# Building a Minibinder against a Lactobacillales PRD Domain-Containing Protein

The target was a PRD domain-containing protein from Lactobacillales. The binder was a 76-residue minibinder built from three helices.

Target sequence: MQVTMTATTMVRDILSIISKFFGIVFDEESLNYQRIITHLQFFAQRYLKGEGSDEQDEFLYALVQGKYPKAFHCVERINEYLRQTQKQEMGIAEQIYLTIHIQRVVSEKKRIQS

Starting design: MSELEELVDKLAERYAKKLRKAFGDFDKEDAEEIKQLLLDNLGSYSDKEERDEAIEEFEELLEELEEEEEEEEEDQ

Predicted starting complex, target first:
């Protein structure tokens, strides 16, 4: 496989990882889904250019990990995918953002039961 | 308690502002999420001394974020 990957392919693979990890089907009409798609498109473009992310606060990172451990584990799976395909880790600020928004999408699906 | 709530509000806004600059798409709901993370952290301490230490850490973090903000504004 070429080590070069398109942003579109990366976004699809990441969404697939999330979908399979939580056993959900995304609602394409959901604003939360649309926001995470838009974010992933910009993330993928920056990441493929090799642009480093600014380090945010490691304290906030630890809080997010402790509060949303399942969503954080999903982000770790995404980070491993990126390491295997592009040999580059996701930045801490990016991991914070994705954990929060993945949790929001997942929580939205559970709210249907109320 | 209201002074504590004000500290948490300020810290959450500064984190939200910093992340908004990095990603460009970080709204009020995201800022509220950070606020809840901070409140839950303080509520997880059963020991008053541990909670007081966390509050001091929040104060230090707020000062650092405010200094970073001032430096960025001066560079513009």
């Amino acid at each position: 496989m070429q080590v070069t990957m398109t942003a579109t392919t990366m976004v699809r693979d990441i969404l697939s990882i999330i979908s399979k990890f939580f056993g959900i089907v995304f609602d394409e009409e959901s604003l939360n889904y649309q926001r995470i798609i838009t974010h992933l498109q910009f993330f993928a473009q920056r990441y493929l250019k090799g642009e480093g992310s600014d380090e945010q606060d490691e304290f906030l990172y630890a809080l997010v990990q402790g509060k949303y451990p399942k969503a954080f584990h999903c982000v770790e799976r995404i980070n491993e995918y990126l390491r295997q395909t592009q040999k580059q880790e996701m930045g801490i600020a990016e991991q914070i953002y994705l954990t929060i928004h993945i949790q929001r999408v997942v929580s939205e699906k559970k709210r249907i039961q109320s | 308690m209201s002074e504590l709530e004000e500290l948490v509000d300020k810290l959450a806004e500064r984190y939200a502002k910093k992340l908004r600059k990095a990603f460009g798409d970080f709204d009020k709901e995201d800022a509220e999420e950070i606020k809840q993370l901070l409140l839950d952290n303080l509520g997880s301490y059963s020991d008053k001394e541990e909670r007081d230490e966390a509050i001091e850490e929040f104060e230090e973090l707020l000062e650092e974020l405010e200094e970073e903000e001032e430096e960025e504004e001066e560079d513009q």

## The site

The target offered a greasy groove lined by Phe59, Leu60, Leu63 and Val64 on one side and Ala93, Ile96, Tyr97 and Ile100 on the other. Charge surrounded it: Arg35, Arg46, Lys67 and Arg104 were basic, while Glu55 and Asp57 formed an acidic edge.

In the starting design, binder helix 2 lay along the groove, with Leu37 against Leu63, Val64 and Lys67. Phe23 and Phe26, in the loop between helices 1 and 2, met Tyr97. Nearby, Asp25 and Asp27 formed salt bridges with Arg35, and Glu33 paired with Arg104. On helix 3, Phe58 and Leu61 covered Phe59.

Every structure and every effect on binding described here was computed, not measured; the effects are plausible, but whether any of these designs really binds is unknown.

Each variant was built on the best design so far and compared with it.

## Variant 1: E64R

This variant replaced Glu64, on binder helix 3, with arginine. Computed binding stayed about level, so the change was not kept. Glu64 had made no lasting contact with the target, whereas Arg64 formed a salt bridge with the target's Asp57. Opposite charges suit each other there, but Phe23 also lost its contact with Ala93, which may have offset the gain.

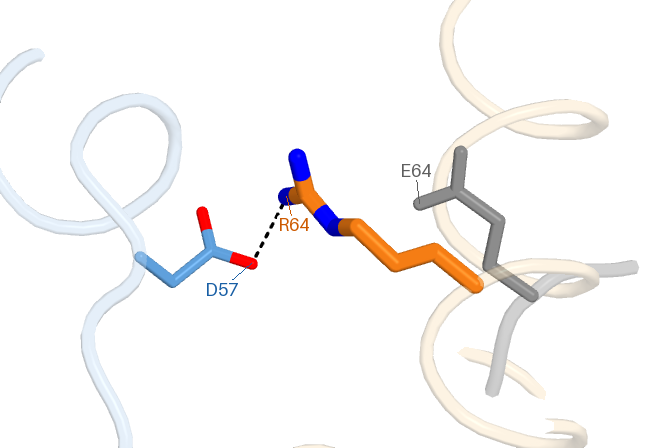
E64R on the binder, with the old side chain in gray, the new one in orange and the target's Asp57 in blue. These views use one predicted model apiece and draw its polar contacts as dashes; the text counts only contacts that most of the models share.

## Variant 2: L61V

Here Leu61, on helix 3, became valine. The model expected no real difference, and the starting design remained the best design so far. Both side chains sat against the target's Phe59. The smaller valine kept that greasy contact, and the binder's Tyr15 and Leu38 now reached Phe59 as well. These extra contacts did not translate into a predicted gain.

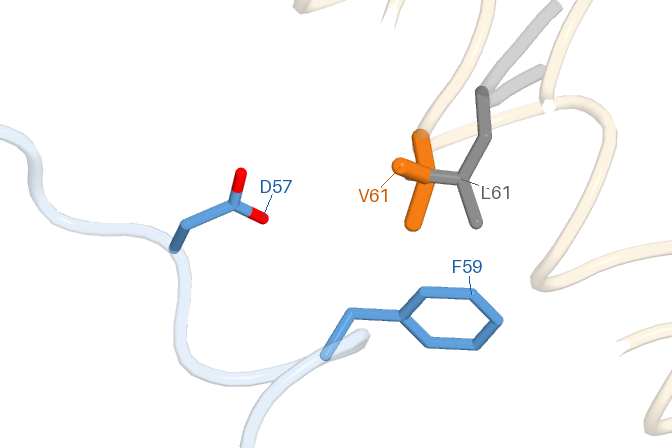
L61V beside the target's Asp57 and Phe59.

## Variant 3: L19F and E33T

Two changes came together: Leu19 on helix 1 became phenylalanine, and Glu33 on helix 2 became threonine. The pair was predicted to bind better and became the best design so far. Leu19 had only grazed Leu60, Ala93 and Ile96; Phe19 lay firmly against all three. Glu33 had bonded to Tyr68 and formed a salt bridge with Arg104, while Thr33 kept a hydrogen bond to Arg104 and contact with Ile100. The larger aromatic ring probably filled the greasy groove better, but the two changes were not tested apart.

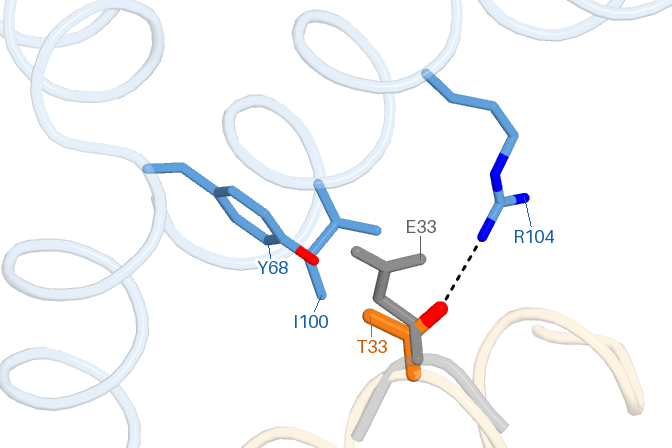
E33T with the target's Tyr68, Ile100 and Arg104.

## Variant 4: K18Y, L37V and E57K

This variant changed Lys18 on helix 1 to tyrosine, Leu37 on helix 2 to valine and Glu57 on helix 3 to lysine. It was less likely to bind, by the model, and was dropped. Lys18 had formed a salt bridge with Asp57; Tyr18 rested on Ala93 instead. Val37 touched Leu63 and Val64 as well as Lys67, and Lys57 stayed against Phe59. Losing the charge pair with Asp57 may have contributed, though the trial cannot separate the three changes.

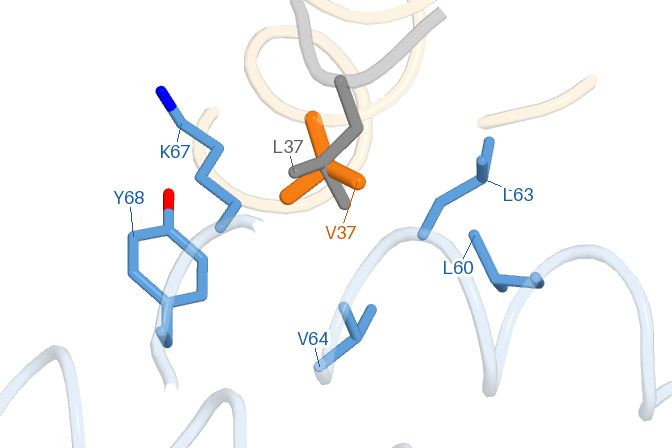
L37V with the target's Leu60, Leu63, Val64, Lys67 and Tyr68.

## Variant 5: E64R, on the new background

The arginine at position 64 was tried again, now alongside Phe19 and Thr33. Once more the modelled interface was essentially unchanged, and the best design so far stood. Glu64 had again been free of the target. This time Arg64 lay against Gln56 and did not pair with Asp57. A neutral glutamine offers arginine no charge to balance, which fits the flat result.

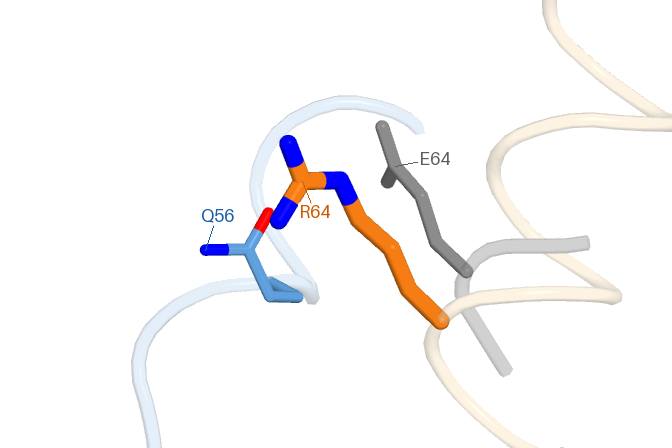
E64R next to the target's Gln56.

## Variant 6: D25T, L61F and E68I

Asp25 in the loop became threonine, while on helix 3 Leu61 became phenylalanine and Glu68 became isoleucine. Together they were expected to hurt binding badly, and none was kept. Asp25 had held Arg35 through a salt bridge and Tyr97 through hydrogen bonds from both its side chain and its backbone. Thr25 did none of this and only touched His39. Phe61 still covered Phe59 and reached Asp57, while Ile68 had no partner. The loss of negative charge beside Arg35 is a likely contributor, although Glu29 picked up a salt bridge with that arginine.

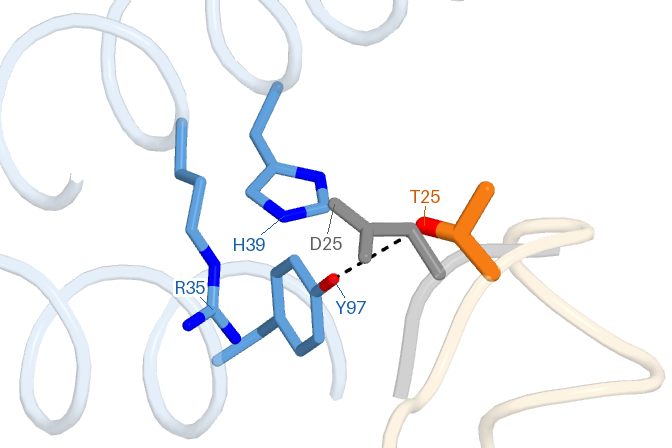
D25T among the target's Arg35, His39 and Tyr97.

## Variant 7: L61V, on the new background

Valine at position 61 was tested again, this time with Phe19 and Thr33 in place. Computed binding went up, and the variant became the best design so far. Val61 met Phe59, just as Leu61 had. Around it, Tyr15 gained a hydrogen bond to Asp57 and contact with Phe59, while Asp25 exchanged its salt bridge with Arg35 for a hydrogen bond to His39. Some contacts of Phe19 and Phe23 were lost. This mixed picture does not clearly explain the gain, which had not appeared in the starting design.

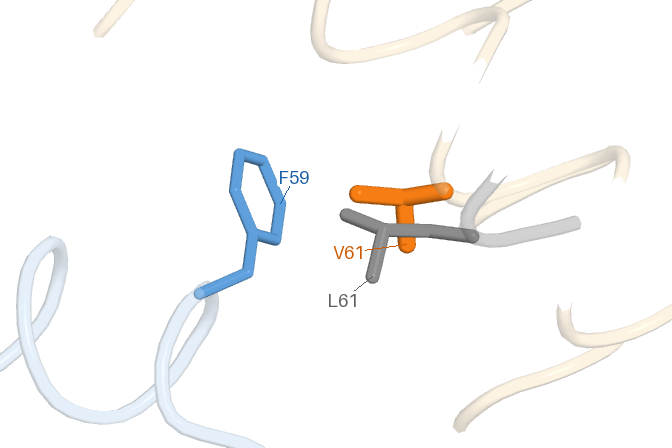
L61V against the target's Phe59.

## Variant 8: F23Y, L37I and L38I

Phe23 in the loop became tyrosine, and Leu37 and Leu38 on helix 2 both became isoleucine. The combination made little difference to predicted binding and was not carried forward. Tyr23 kept its neighbors, Arg46, Ala93, Glu94 and Tyr97, and its side chain added a hydrogen bond to the backbone of Glu94. Ile37 spread its contacts to Leu63 and Ile100, but Ile38 left Phe59 for Leu63. All three positions stayed largely greasy, which may be why so little changed.

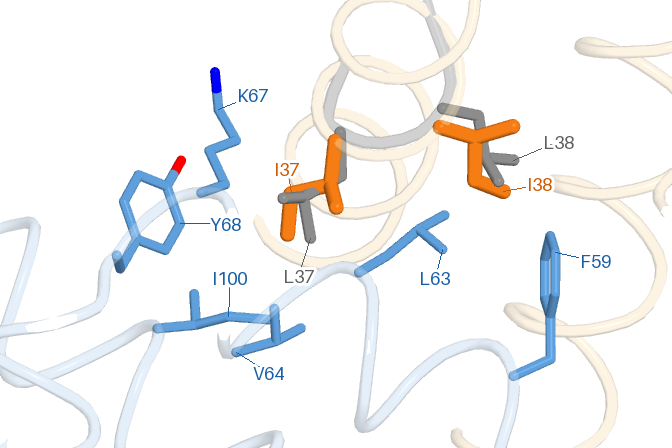
L37I and L38I with the target's Phe59, Leu63, Val64, Lys67, Tyr68 and Ile100.

## Variant 9: E13D and N41A

Glu13 on helix 1 became aspartate, and Asn41 on helix 2 became alanine. Predicted binding held steady, and the best design so far was left alone. Residue 13 had no target partner in either form. Asn41 and Ala41 both rested on Leu63, so the polar end of asparagine did not appear essential there. Small new contacts from Lys18 to the backbone of Gln56 and from Phe23 to Ser53 brought no evident benefit.

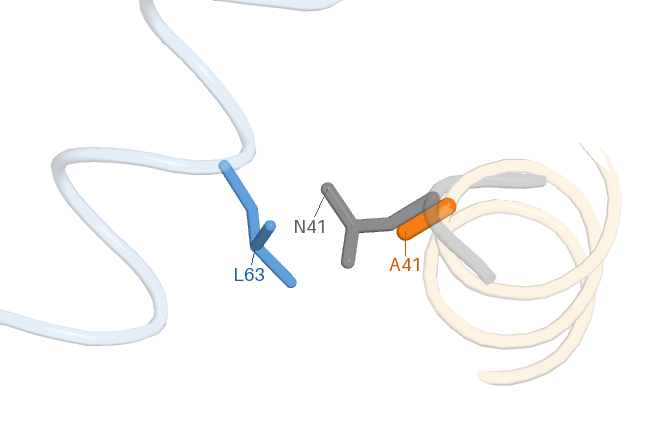
N41A at the target's Leu63.

## Variant 10: F19K, D27E and L37V

Phe19 on helix 1 became lysine, Asp27 in the loop became glutamate, and Leu37 on helix 2 became valine. The modelled interface deteriorated sharply, and the variant was rejected. Phe19 had covered Leu60, Ile96 and Tyr97; Lys19 kept only Tyr97. Glu27 lost the firm salt bridge that Asp27 had made with Arg35, and Val37 gave up Val64 and Lys67 while gaining Ile100. The binder also shifted on the target, and Phe26 and Asp30 lost contacts with Tyr97. A charged lysine suits a greasy pocket poorly, but the blame cannot be divided among the three changes.

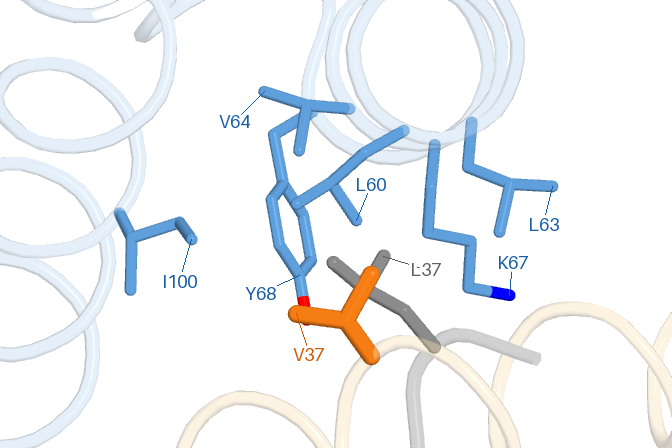
L37V with the target's Leu60, Leu63, Val64, Lys67, Tyr68 and Ile100.

## Variant 11: L38V

A single change turned Leu38, on helix 2, into valine. The model saw no meaningful difference, so leucine stayed. Leu38 had sat against Phe59, while the shorter valine made only light contact with Phe59 and Leu63. Elsewhere, Phe19 regained Ala93 and Phe23 regained His39, but Asp25 traded its hydrogen bond to His39 for one to Tyr97. These gains may have balanced the weaker contact at position 38.

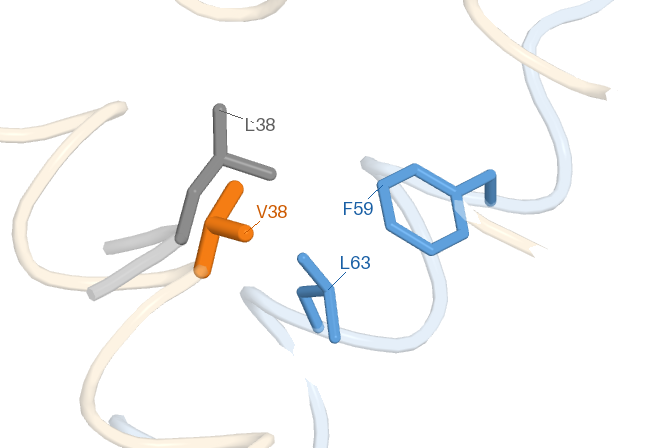
L38V near the target's Phe59 and Leu63.

## Variant 12: R14L, A22L and E60R

On helix 1, Arg14 and Ala22 both became leucine; on helix 3, Glu60 became arginine. The trio was predicted to bind better and became the best design so far. Only position 22 changed its direct contacts: Ala22 had reached nothing, while Leu22 lay against the target's Glu55. Positions 14 and 60 had no target partner before or after. The longer side chain at 22 may have helped, but the contacts leave much of the gain unexplained.

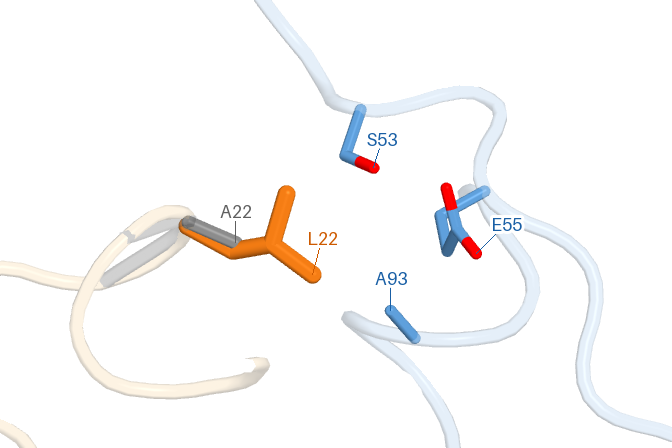
A22L with the target's Ser53, Glu55 and Ala93.

## Variant 13: Q36E

Gln36, on helix 2, became glutamate. Expected binding was about the same, and glutamine was retained. Gln36 had made no lasting contact, and Glu36 came only lightly within reach of Lys67. The opposite charges were compatible, but so loose an approach probably counted for little.

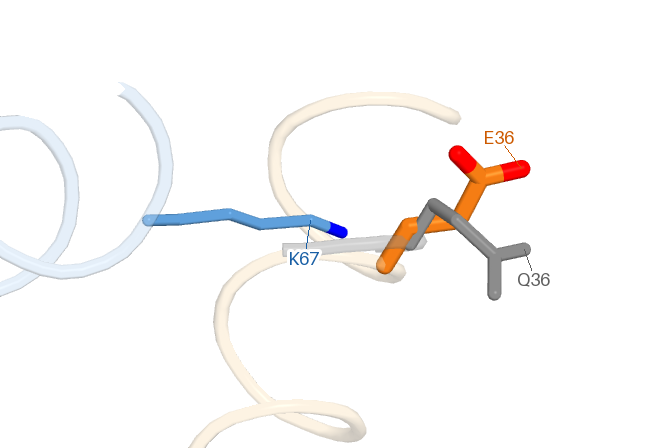
Q36E beside the target's Lys67.

## Variant 14: L11I, G24P and E64R

Leu11 on helix 1 became isoleucine, Gly24 in the loop became proline, and Glu64 on helix 3 became arginine. The modelled interface improved, and all three changes were carried forward in the best design so far. Residue 11 stayed clear of the target. Gly24 had made no contact, whereas Pro24 touched Phe42, and Arg64 formed a salt bridge with Asp57. The new greasy and charged contacts both suit their surroundings, but no trial isolated the source of the gain. E64R alone had twice been neutral on earlier backgrounds.

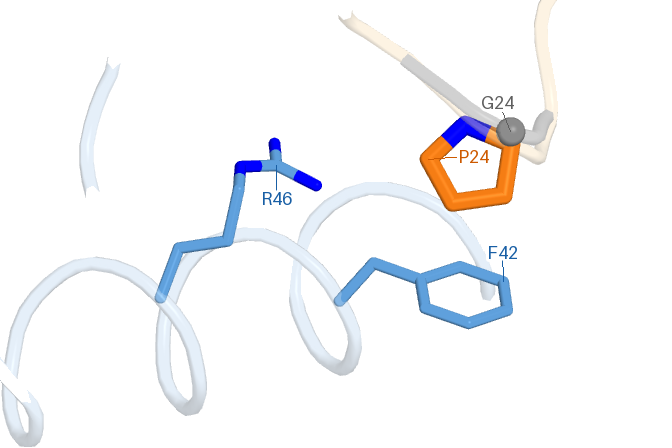
G24P with the target's Phe42 and Arg46.

## Variant 15: K17R, E57R and F58W

Lys17 on helix 1 became arginine, while on helix 3 Glu57 became arginine and Phe58 became tryptophan. Computed binding went down, and the variant was set aside. Residue 17 faced no target residue in either form. Glu57 had rested on Phe59, but Arg57 did not; Trp58 held its place against Phe59. Leu22 also lost Glu55. Fewer contacts fit the poorer prediction, though no single change can be blamed.

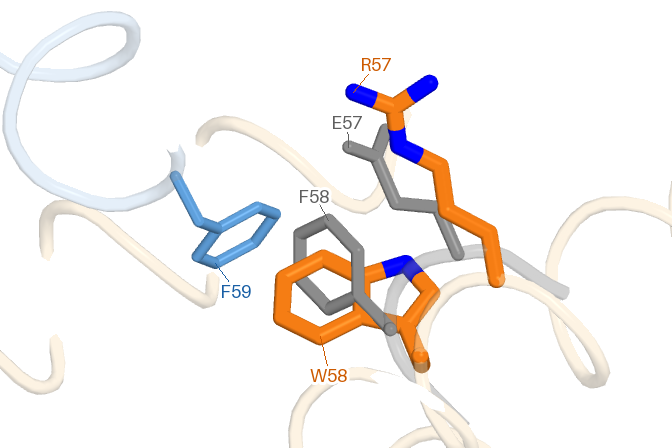
F58W and E57R near the target's Phe59.

## Variant 16: E69Q

Glu69, toward the end of helix 3, became glutamine. This was expected neither to help nor to hurt, and glutamate stayed. Neither side chain touched the target, so removing this negative charge had no visible consequence at the interface.

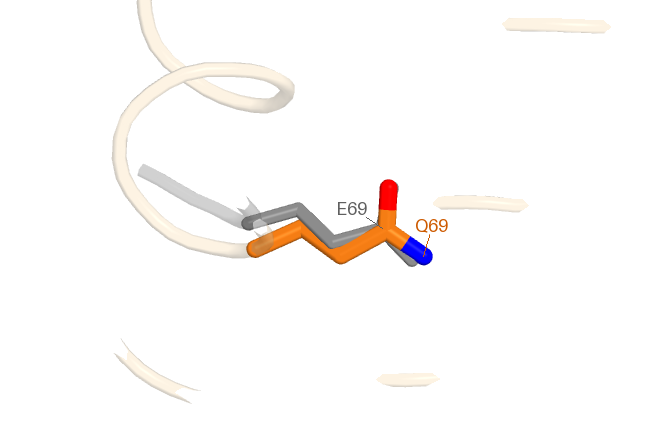
E69Q on binder helix 3, with no target residue close enough to be drawn.

## Variant 17: Q36E, L38V and R51Y

On helix 2, Gln36 became glutamate and Leu38 became valine; on helix 3, Arg51 became tyrosine. The set was predicted to bind worse and was not kept. Residues 36 and 51 lacked target contacts before and after. Leu38 had covered both Phe59 and Leu63, but Val38 kept only Phe59, and Leu22 lost Glu55. The smaller side chain at 38 may have left the groove less well filled.

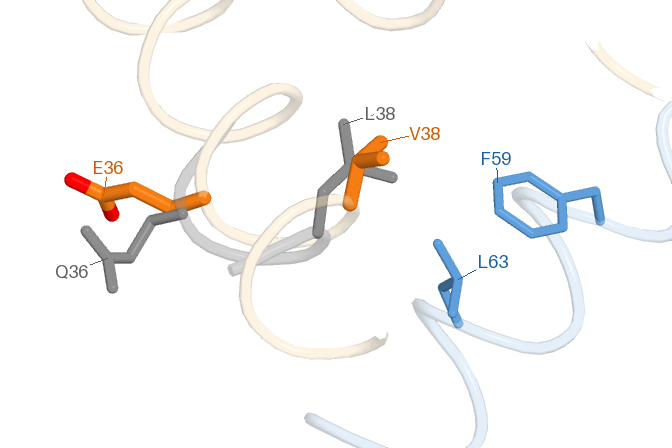
L38V and Q36E with the target's Phe59 and Leu63.

## Variant 18: L38V, on its own

The valine at position 38 was then tested without companions. It was less likely to bind, by the model, so Leu38 was kept. Val38 only skimmed Phe59 and Leu63, where leucine had made firm contact with both. Ile34 gained Leu60, but Asp40 lost some of its contact with Lys67. Valine's smaller size is a plausible reason. On this background L38V was enough to lower the prediction, although it had been neutral earlier.

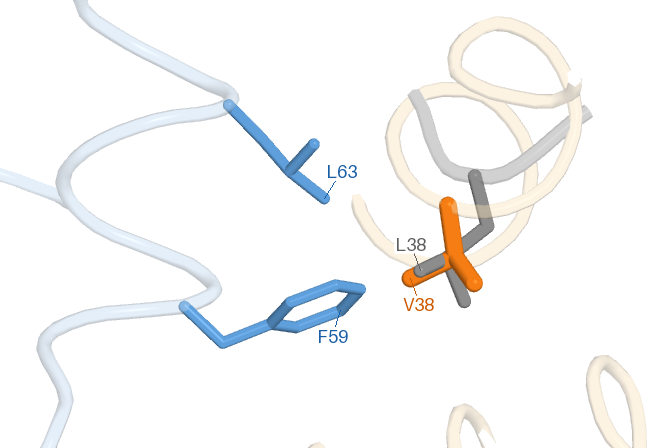
L38V at the target's Phe59 and Leu63.

## Variant 19: E57R

Glu57, on helix 3, became arginine by itself. Predicted binding was much the same, and glutamate remained. Both side chains lay against Phe59, so the contact survived the reversal of charge. E57R alone therefore did not account for the decline seen when it was joined by K17R and F58W.

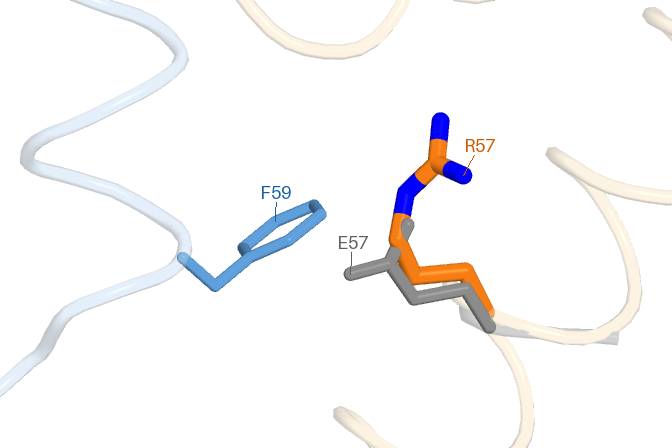
E57R against the target's Phe59.

## The final design

The overall best was the variant that introduced L11I, G24P and E64R, on top of L19F, E33T, L61V, R14L, A22L and E60R. It was predicted to bind far better than the starting design, and its modelled interface was confident.

Final design: MSELEELVDKIAELYAKKFRKLFPDFDKEDAETIKQLLLDNLGSYSDKEERDEAIEEFERVLERLEEEEEEEEEDQ

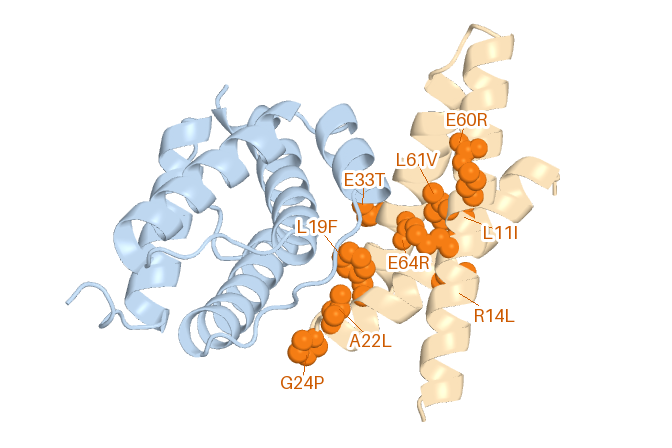
The whole final complex, with the target in pale blue, the binder in pale orange and the side chains that differ from the start as orange spheres.

## What this target wants from a binder

The predictions favor a greasy core on helices 1 and 2. Position 19 appears to want a large aromatic: phenylalanine arrived in an improved pair, and lysine in a much poorer trio. Position 38 favors leucine, since valine alone was neutral once and harmful later. Leucine is also the safer choice at 37, where valine appeared only in losing combinations and isoleucine in a neutral one.

Helix 3 should cover Phe59. Phe58 did so throughout; valine at 61 was neutral at first, then helpful once Phe19 and Thr33 were present. Position 57 tolerated arginine when changed alone.

The loop should keep its acids near the target's basic residues. Losing Asp25 or lengthening Asp27 coincided with large predicted losses, though always alongside other changes. Phe23 and Phe26 supply aromatic contact with Tyr97, and proline at 24 came in with a successful set.

At the acidic edge, positive charge is the natural match. In the final model, Lys18 pairs with Glu55 and Asp57, and Arg64 with Asp57, although E64R showed no benefit alone. Glu68 still sits close to Glu55, an unfavorable pairing of like charges.

What the predictions advise against is lysine in the greasy groove, smaller side chains at position 38, and giving up the loop's acids. Changes far from the target, such as E69Q, did little by themselves.